The target is the bacterial molybdopterin synthase sulfur carrier subunit.

Target sequence: MSRIAARGMITVDVRFFAVLRERAGGERRRVELPGGSTVAALRAHLRERLPELPEGYAVAVGRAYAASEHVLEDGDEVALIPPVSGG

Starting binder sequence: SRELVRAILDAIPKAKDPEEPRPLLEEFERLYLEGSGMTAQDLLDIYEMFPGVAAAIVLEAAQ

In silico complex, binder last:
Amino acid sequence: MSRIAARGMITVDVRFFAVLRERAGGERRRVELPGGSTVAALRAHLRERLPELPEGYAVAVGRAYAASEHVLEDGDEVALIPPVSGG
Amino acid sequence: SRELVRAILDAIPKAKDPEEPRPLLEEFERLYLEGSGMTAQDLLDIYEMFPGVAAAIVLEAAQ
């Protein structure tokens, strides 16, 4: 089985905000992941493909922040939000 | 300050026009986001797509 993932792949639509937009080279990126992938898997994928993207961002799926264990679904819109602490 | 945050939180879920909360968000940027790398325009963009997330950012940044 060379690519079970090809039949079970999902695509998520990742949106980059603030400094993340510049570091990602754009406002959005379609990311393909195996079905059953979590937010943690998305983070690992982006770290590998976009090494200039800073770590520490929050991830929102739909209307709410999502934990690293959250299972992504095909067609999800995902926002990456940098930390804004400071003053 | 607290009144600005409350005004933003009240305006975000009720606004029909994405530009309506802009003046409040610009004031918020000046007071809370200077130096953070996030702008009022970023919050407007987030608000349009993810309004609950925009509210959470406002609450977090104002702490």

Every structure and every effect on binding described here is computed, not measured.

## Round 1: L31D

L31, in the binder's helix 2, only grazes the target's G87. Would the binder bind better or worse after L31D?

Prediction: Neither, it should be similar. D31 makes no lasting contact with the target, and the faint touch it gives up probably matters little. The starting design remains the incumbent, the best design so far and the basis for the next mutation.

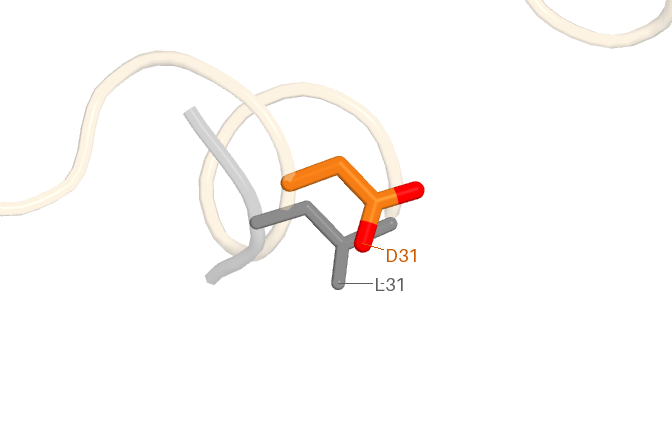
Close-up of L31D with the old side chain gray and the new one orange; target residues, blue when shown, are too distant to appear. Dashes in these pictures mark polar contacts in a single prediction; the discussion ignores those that don't recur across predictions.

## Round 2: L44I

L44, in binder helix 3, has no stable contact with the target. If L44I were made, would you call the result a stronger or weaker binder?

Prediction: Neither; comparable to before. I44 also stays clear of the target. Binder residues F50, V53 and A56 lose their packing against the target's F17, A60 and Y65, respectively, at no evident cost. The incumbent stays.

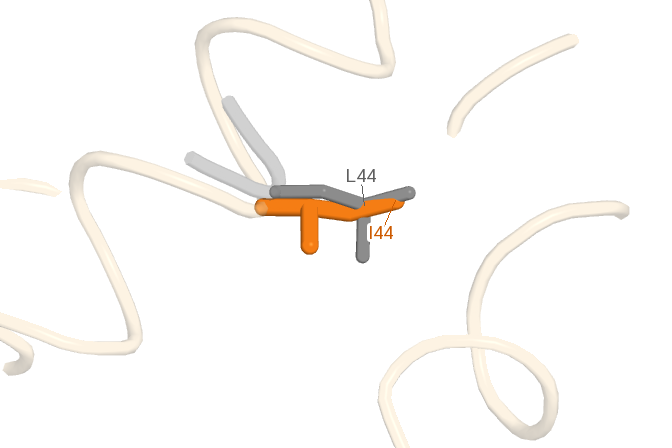
Close-up of L44I, with no target residue near enough to draw.

## Round 3: L31G

L31G removes the helix 2 side chain that brushes the target's G87. Does it sacrifice binding strength?

Prediction: No, strength is preserved. G31 has no steady partner on the target. With leucine, aspartate and glycine all faring alike, this position seems to contribute little to the interface. The incumbent keeps L31.

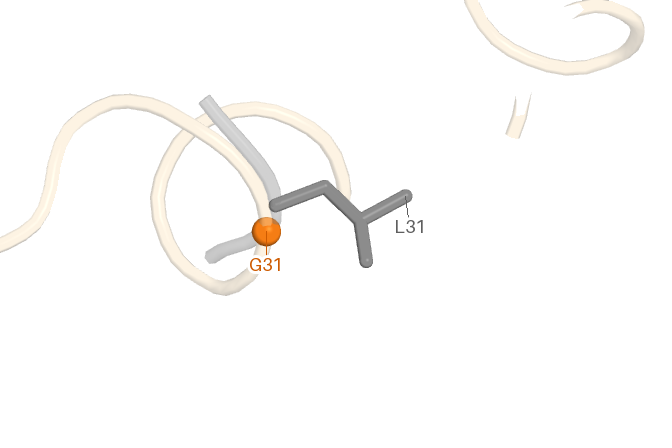
Close-up of L31G, with no target residue in range.

## Round 4: F50S

F50, in the loop between binder helices 3 and 4, rests against the target's F17, G62, E77 and A79. Would the binder bind better or worse after F50S?

Prediction: Better. S50 lies against the target's R63 and hydrogen-bonds to its backbone. The binder's M49 also gains contact with target A79, and its E60 with target V84. The exposed backbone of this target loop probably suits a hydrogen-bonding partner better than a nonpolar ring. F50S joins the incumbent.

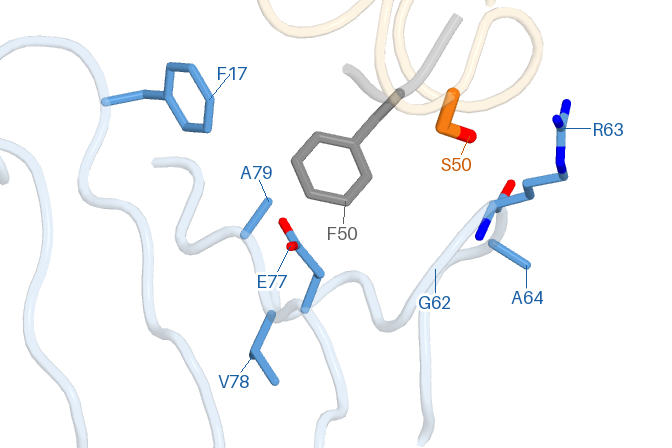
F50S among the target's F17, G62, R63, A64, E77, V78 and A79.

## Round 5: V53A

V53, in binder helix 4, packs against the target's A64 and Y65. If V53A were made, would you call the result a stronger or weaker binder?

Prediction: Stronger. A53 keeps only the Y65 contact, and the binder's E60 leaves target V84. However, binder D45 gains a salt bridge to target R15 and packing against F17, while binder S50 adds a hydrogen bond to the backbone of target G62. Removing the branched side chain may let the neighboring residues settle into place. V53A is carried forward.

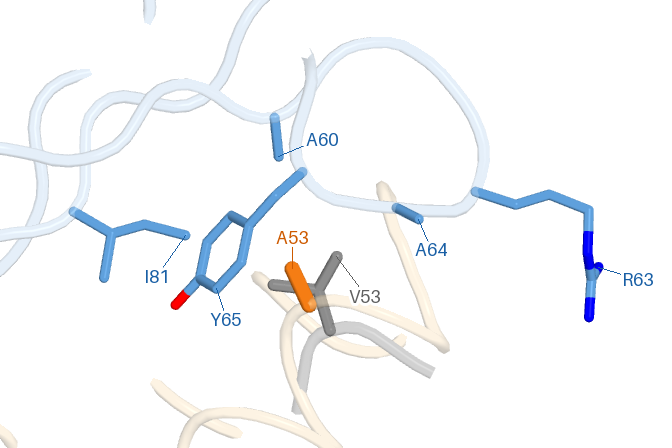
V53A beside the target's A60, R63, A64, Y65 and I81.

## Round 6: S50H

The binder's loop residue S50 now touches target R63 and hydrogen-bonds to the backbone of G62, R63 and A64. Does S50H sacrifice binding strength?

Prediction: No, strength is preserved. H50 hydrogen-bonds to the target backbone at A60, R63 and E77, and leans on A60, V61 and R63. Binder A53 picks up target A64, while binder M49 loses target A79. Since serine and histidine both serve, hydrogen bonding seems to matter more here than small size. The incumbent retains S50.

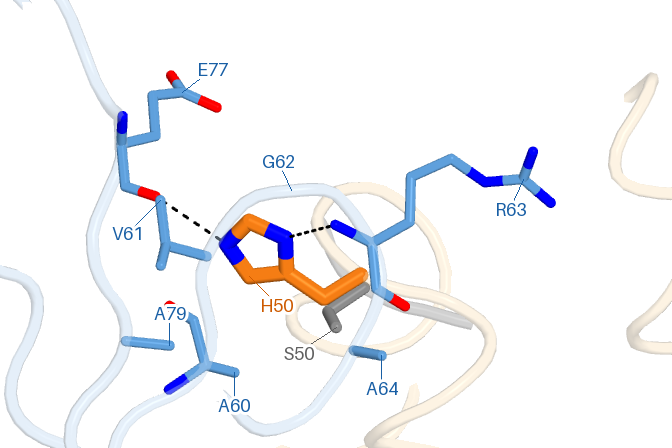
S50H with target residues including A60, V61, G62, R63, A64 and E77.

## Round 7: M49K

M49, in binder helix 3, nestles among the target's R15, F17, E77 and A79. Would the binder bind better or worse after M49K?

Prediction: Far worse, apparently. K49 forms a salt bridge with target E77 but loses methionine's packing, and binder S50 loses its hydrogen bonds to the backbone of target R63 and A64. A charge pair evidently cannot replace a flexible nonpolar chain lying across these strands, and target R15 may also repel the lysine. M49 stays.

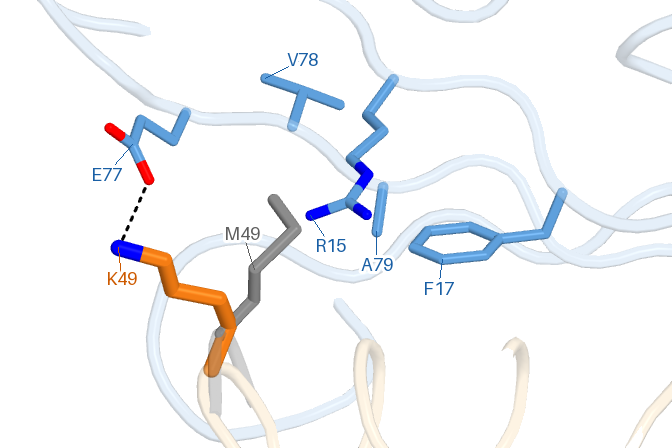
M49K facing the target's R15, F17, E77, V78 and A79.

## Round 8: D42L

D42, in binder helix 3, touches the target's F17 and forms a salt bridge with its R21. If D42L were made, would you call the result a stronger or weaker binder?

Prediction: Much weaker. L42 merely skims target F17 and A18, and the binder shifts position. Its D45 loses target R15 and F17, and its I46 loses target I81. New contacts, from binder S36 to target S85 and from binder M49 to target R15 and E27, do not compensate. The salt bridge to R21 probably holds helix 3 in register, which uncharged leucine cannot do. The incumbent stands.

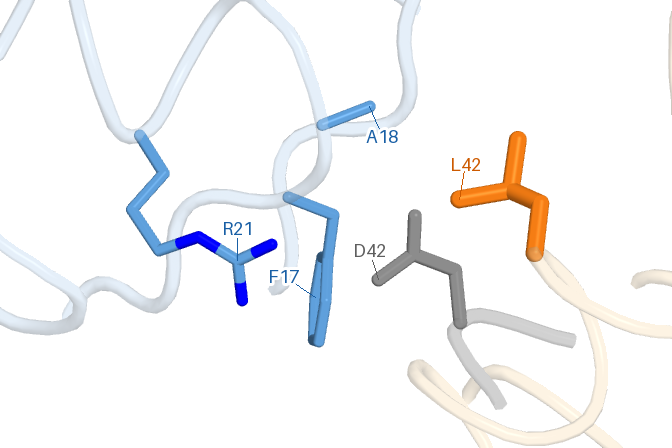
D42L next to the target's F17, A18 and R21.

## Round 9: I57E

I57, in binder helix 4, sits against the target's I81. Does I57E sacrifice binding strength?

Prediction: Yes, strength is sacrificed. E57 still meets I81 and adds a hydrogen bond to target Y65. Holding a charge beside nonpolar I81, partly away from water, likely costs more than that bond returns. The mutation is dropped.

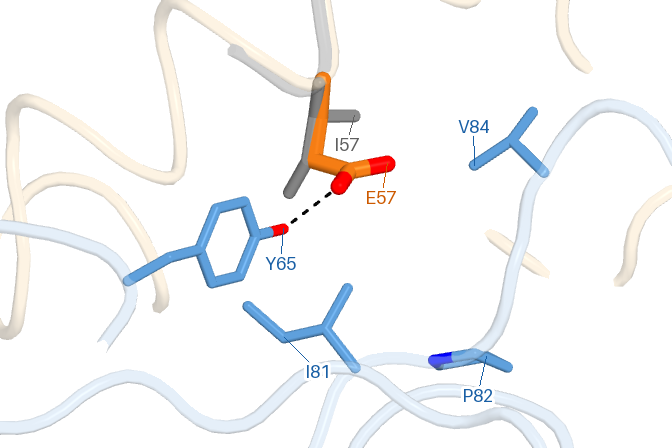
I57E near the target's Y65, I81, P82 and V84.

## Round 10: R6E

R6, in binder helix 1, makes no persistent target contact. Would the binder bind better or worse after R6E?

Prediction: Neither, it should be similar. E6 does not engage the target either, so the reversed charge is probably too remote to matter. The incumbent is unchanged.

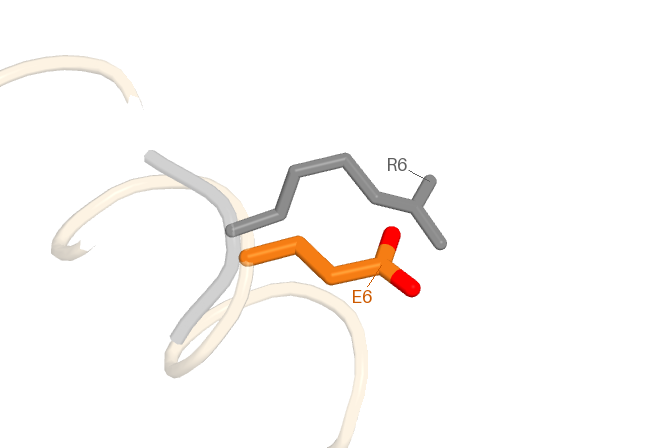
Close-up of R6E, with no target residue close enough to show.

## Round 11: A53P

A53, near the start of binder helix 4, touches the target's Y65. If A53P were made, would you call the result a stronger or weaker binder?

Prediction: Neither; comparable to before. P53 reaches target A60 and A64 as well as Y65. However, binder S50 loses its hydrogen bonds to target R63 and A64, and binder G52 loses its backbone bond to R63. The added packing and lost bonds may roughly cancel. A53 stays.

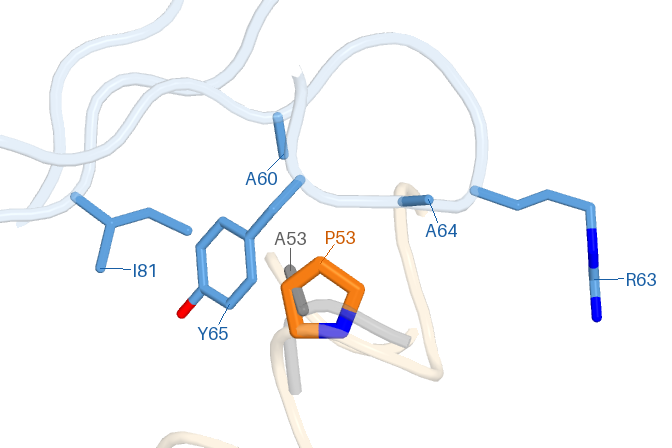
A53P alongside the target's A60, R63, A64, Y65 and I81.

## Round 12: I46V

I46, in binder helix 3, packs against the target's F17 and I81. Does I46V sacrifice binding strength?

Prediction: No, strength is preserved. V46 keeps both partners, and binder E60 gains packing against target V84 and a hydrogen bond to its backbone. A slightly shorter branched side chain appears sufficient for this nonpolar patch. With no clear gain, the incumbent keeps I46.

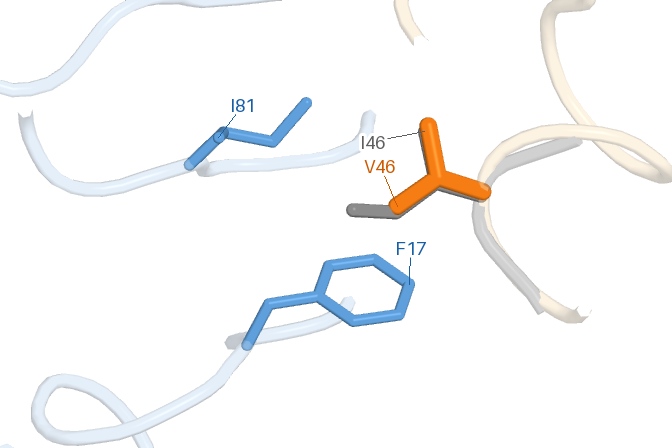
I46V with the target's F17 and I81.

## Round 13: S36T and I57V

S36, in a binder loop, lightly touches the target's V84, while I57 in helix 4 rests on the target's I81. Would the binder bind better or worse after S36T and I57V together?

Prediction: Better. T36 brushes target S85, and V57 makes only glancing contact with target Y65, I81 and V84. Binder E60 now lies against V84 and hydrogen-bonds to its backbone. That may help, but the same contacts bring no clear gain in round 12, so they are an incomplete explanation. Neither mutation can be credited alone, and both enter the incumbent.

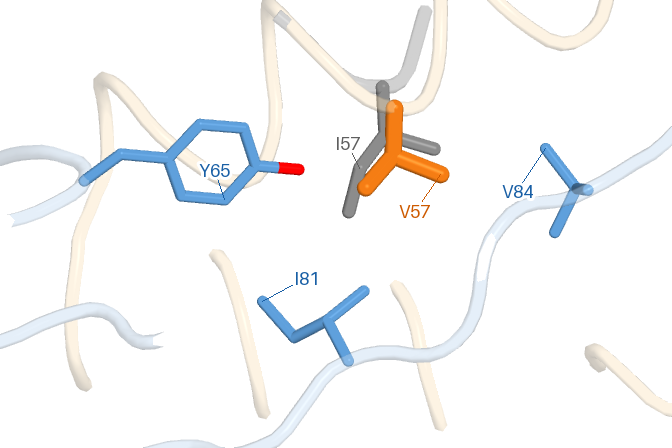
I57V beside the target's Y65, I81 and V84.

## Round 14: G52Q

G52, in binder helix 4, shares a backbone-to-backbone hydrogen bond with the target's R63. If G52Q were made, would you call the result a stronger or weaker binder?

Prediction: Weaker. Q52 presses against target A64, but the backbone bond disappears, as does the bond from binder S50 to target G62. Having no side chain, glycine probably lets the two backbones approach closely. G52 is retained.

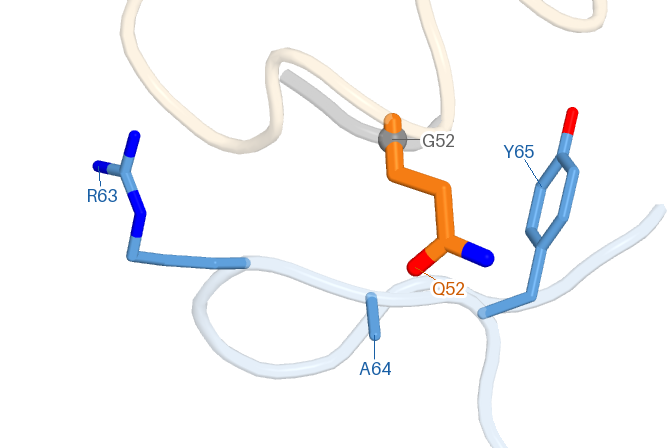
G52Q next to the target's R63, A64 and Y65.

## Round 15: P21L

P21, in binder helix 2, has no lasting contact with the target. Does P21L sacrifice binding strength?

Prediction: No, strength improves. L21 has no steady target contact either, so the contacts do not explain the gain. Replacing proline might favor the binder's own helix, though that is conjecture. P21L joins the incumbent.

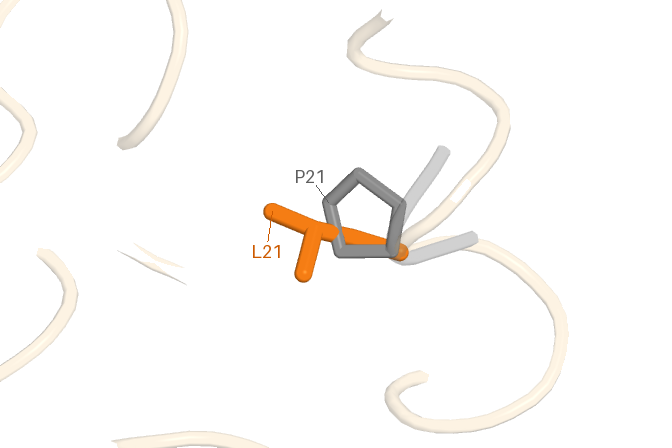
Close-up of P21L, with no target residue within drawing distance.

## Round 16: E60P

E60, in binder helix 4, lies along the target's P83 and V84 and hydrogen-bonds to the V84 backbone. Would the binder bind better or worse after E60P?

Prediction: Worse, apparently. P60 keeps no stable hold on the target. Proline lacks glutamate's reach and polar tip and may distort the helix, any of which could account for the loss. The incumbent keeps E60.

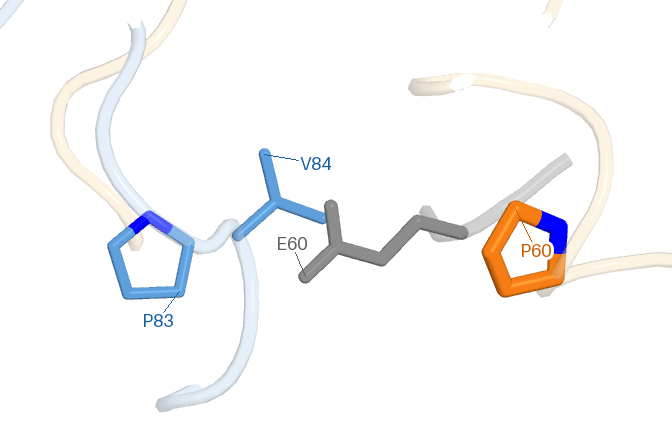
E60P near the target's P83 and V84.

## Round 17: I46L and A53I

I46, in binder helix 3, contacts the target's F17 and I81, and A53, in helix 4, contacts the target's Y65. If I46L and A53I were made together, would you call the result a stronger or weaker binder?

Prediction: Weaker. L46 keeps the same partners, while I53 spreads over target R63, A64 and Y65. Binder M49 gains a hydrogen bond from its backbone to target R63 but loses its packing against R15, F17 and E77. A bulky branched residue at binder position 53 may displace M49, in keeping with round 5, but the two mutations' effects cannot be separated. Neither is kept.

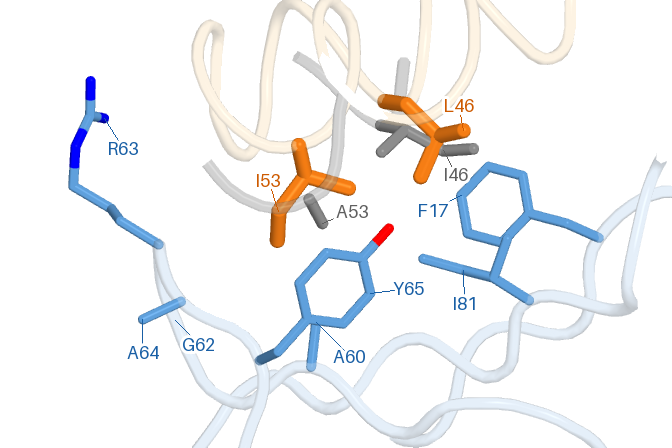
I46L and A53I among the target's F17, A60, G62, R63, A64, Y65 and I81.

## The final design

The best design overall is the incumbent from round 15, carrying P21L, S36T, F50S, V53A and I57V. It is predicted to bind far better than the starting design, and its interface is modelled with confidence.

Final binder sequence: SRELVRAILDAIPKAKDPEELRPLLEEFERLYLEGTGMTAQDLLDIYEMSPGAAAAVVLEAAQ

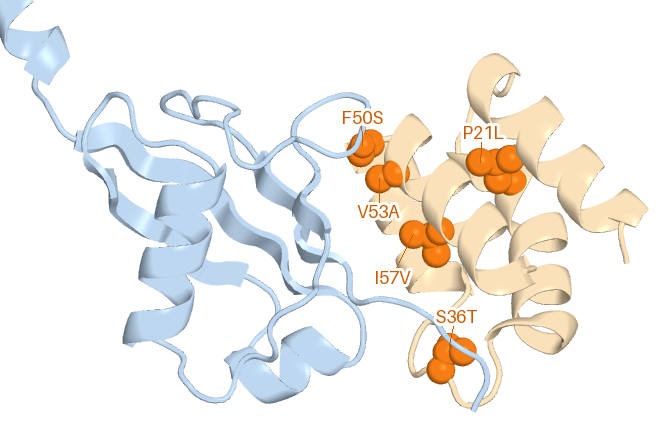
The whole final complex, with the target pale blue, the binder pale orange and the side chains that differ from the start as orange spheres.

## What this target wants

Along binder helix 3, the predictions favor nonpolar packing flanked by acidic residues. M49 and I46 together cover the target's F17, A79 and I81, with valine an acceptable substitute at 46. Binder D42 and D45 pair with the target's R21 and R15, respectively.

Opposite the target loop from G62 to Y65, they favor a close approach: a hydrogen-bonding serine or histidine at binder position 50, glycine at 52, and a compact alanine or proline at 53. The target's P82 to V84 stretch is met by the binder's long, polar E60 and by its nonpolar M38, which no round tests.

The largest predicted losses come from replacing the acid at binder position 42 with leucine and the methionine at 49 with lysine. The predictions also argue against phenylalanine at 50, glutamine at 52, glutamate at 57, proline at 60 and probably branched side chains at 53. A new salt bridge or hydrogen bond is not expected to help if it costs the packing and backbone bonds already in place.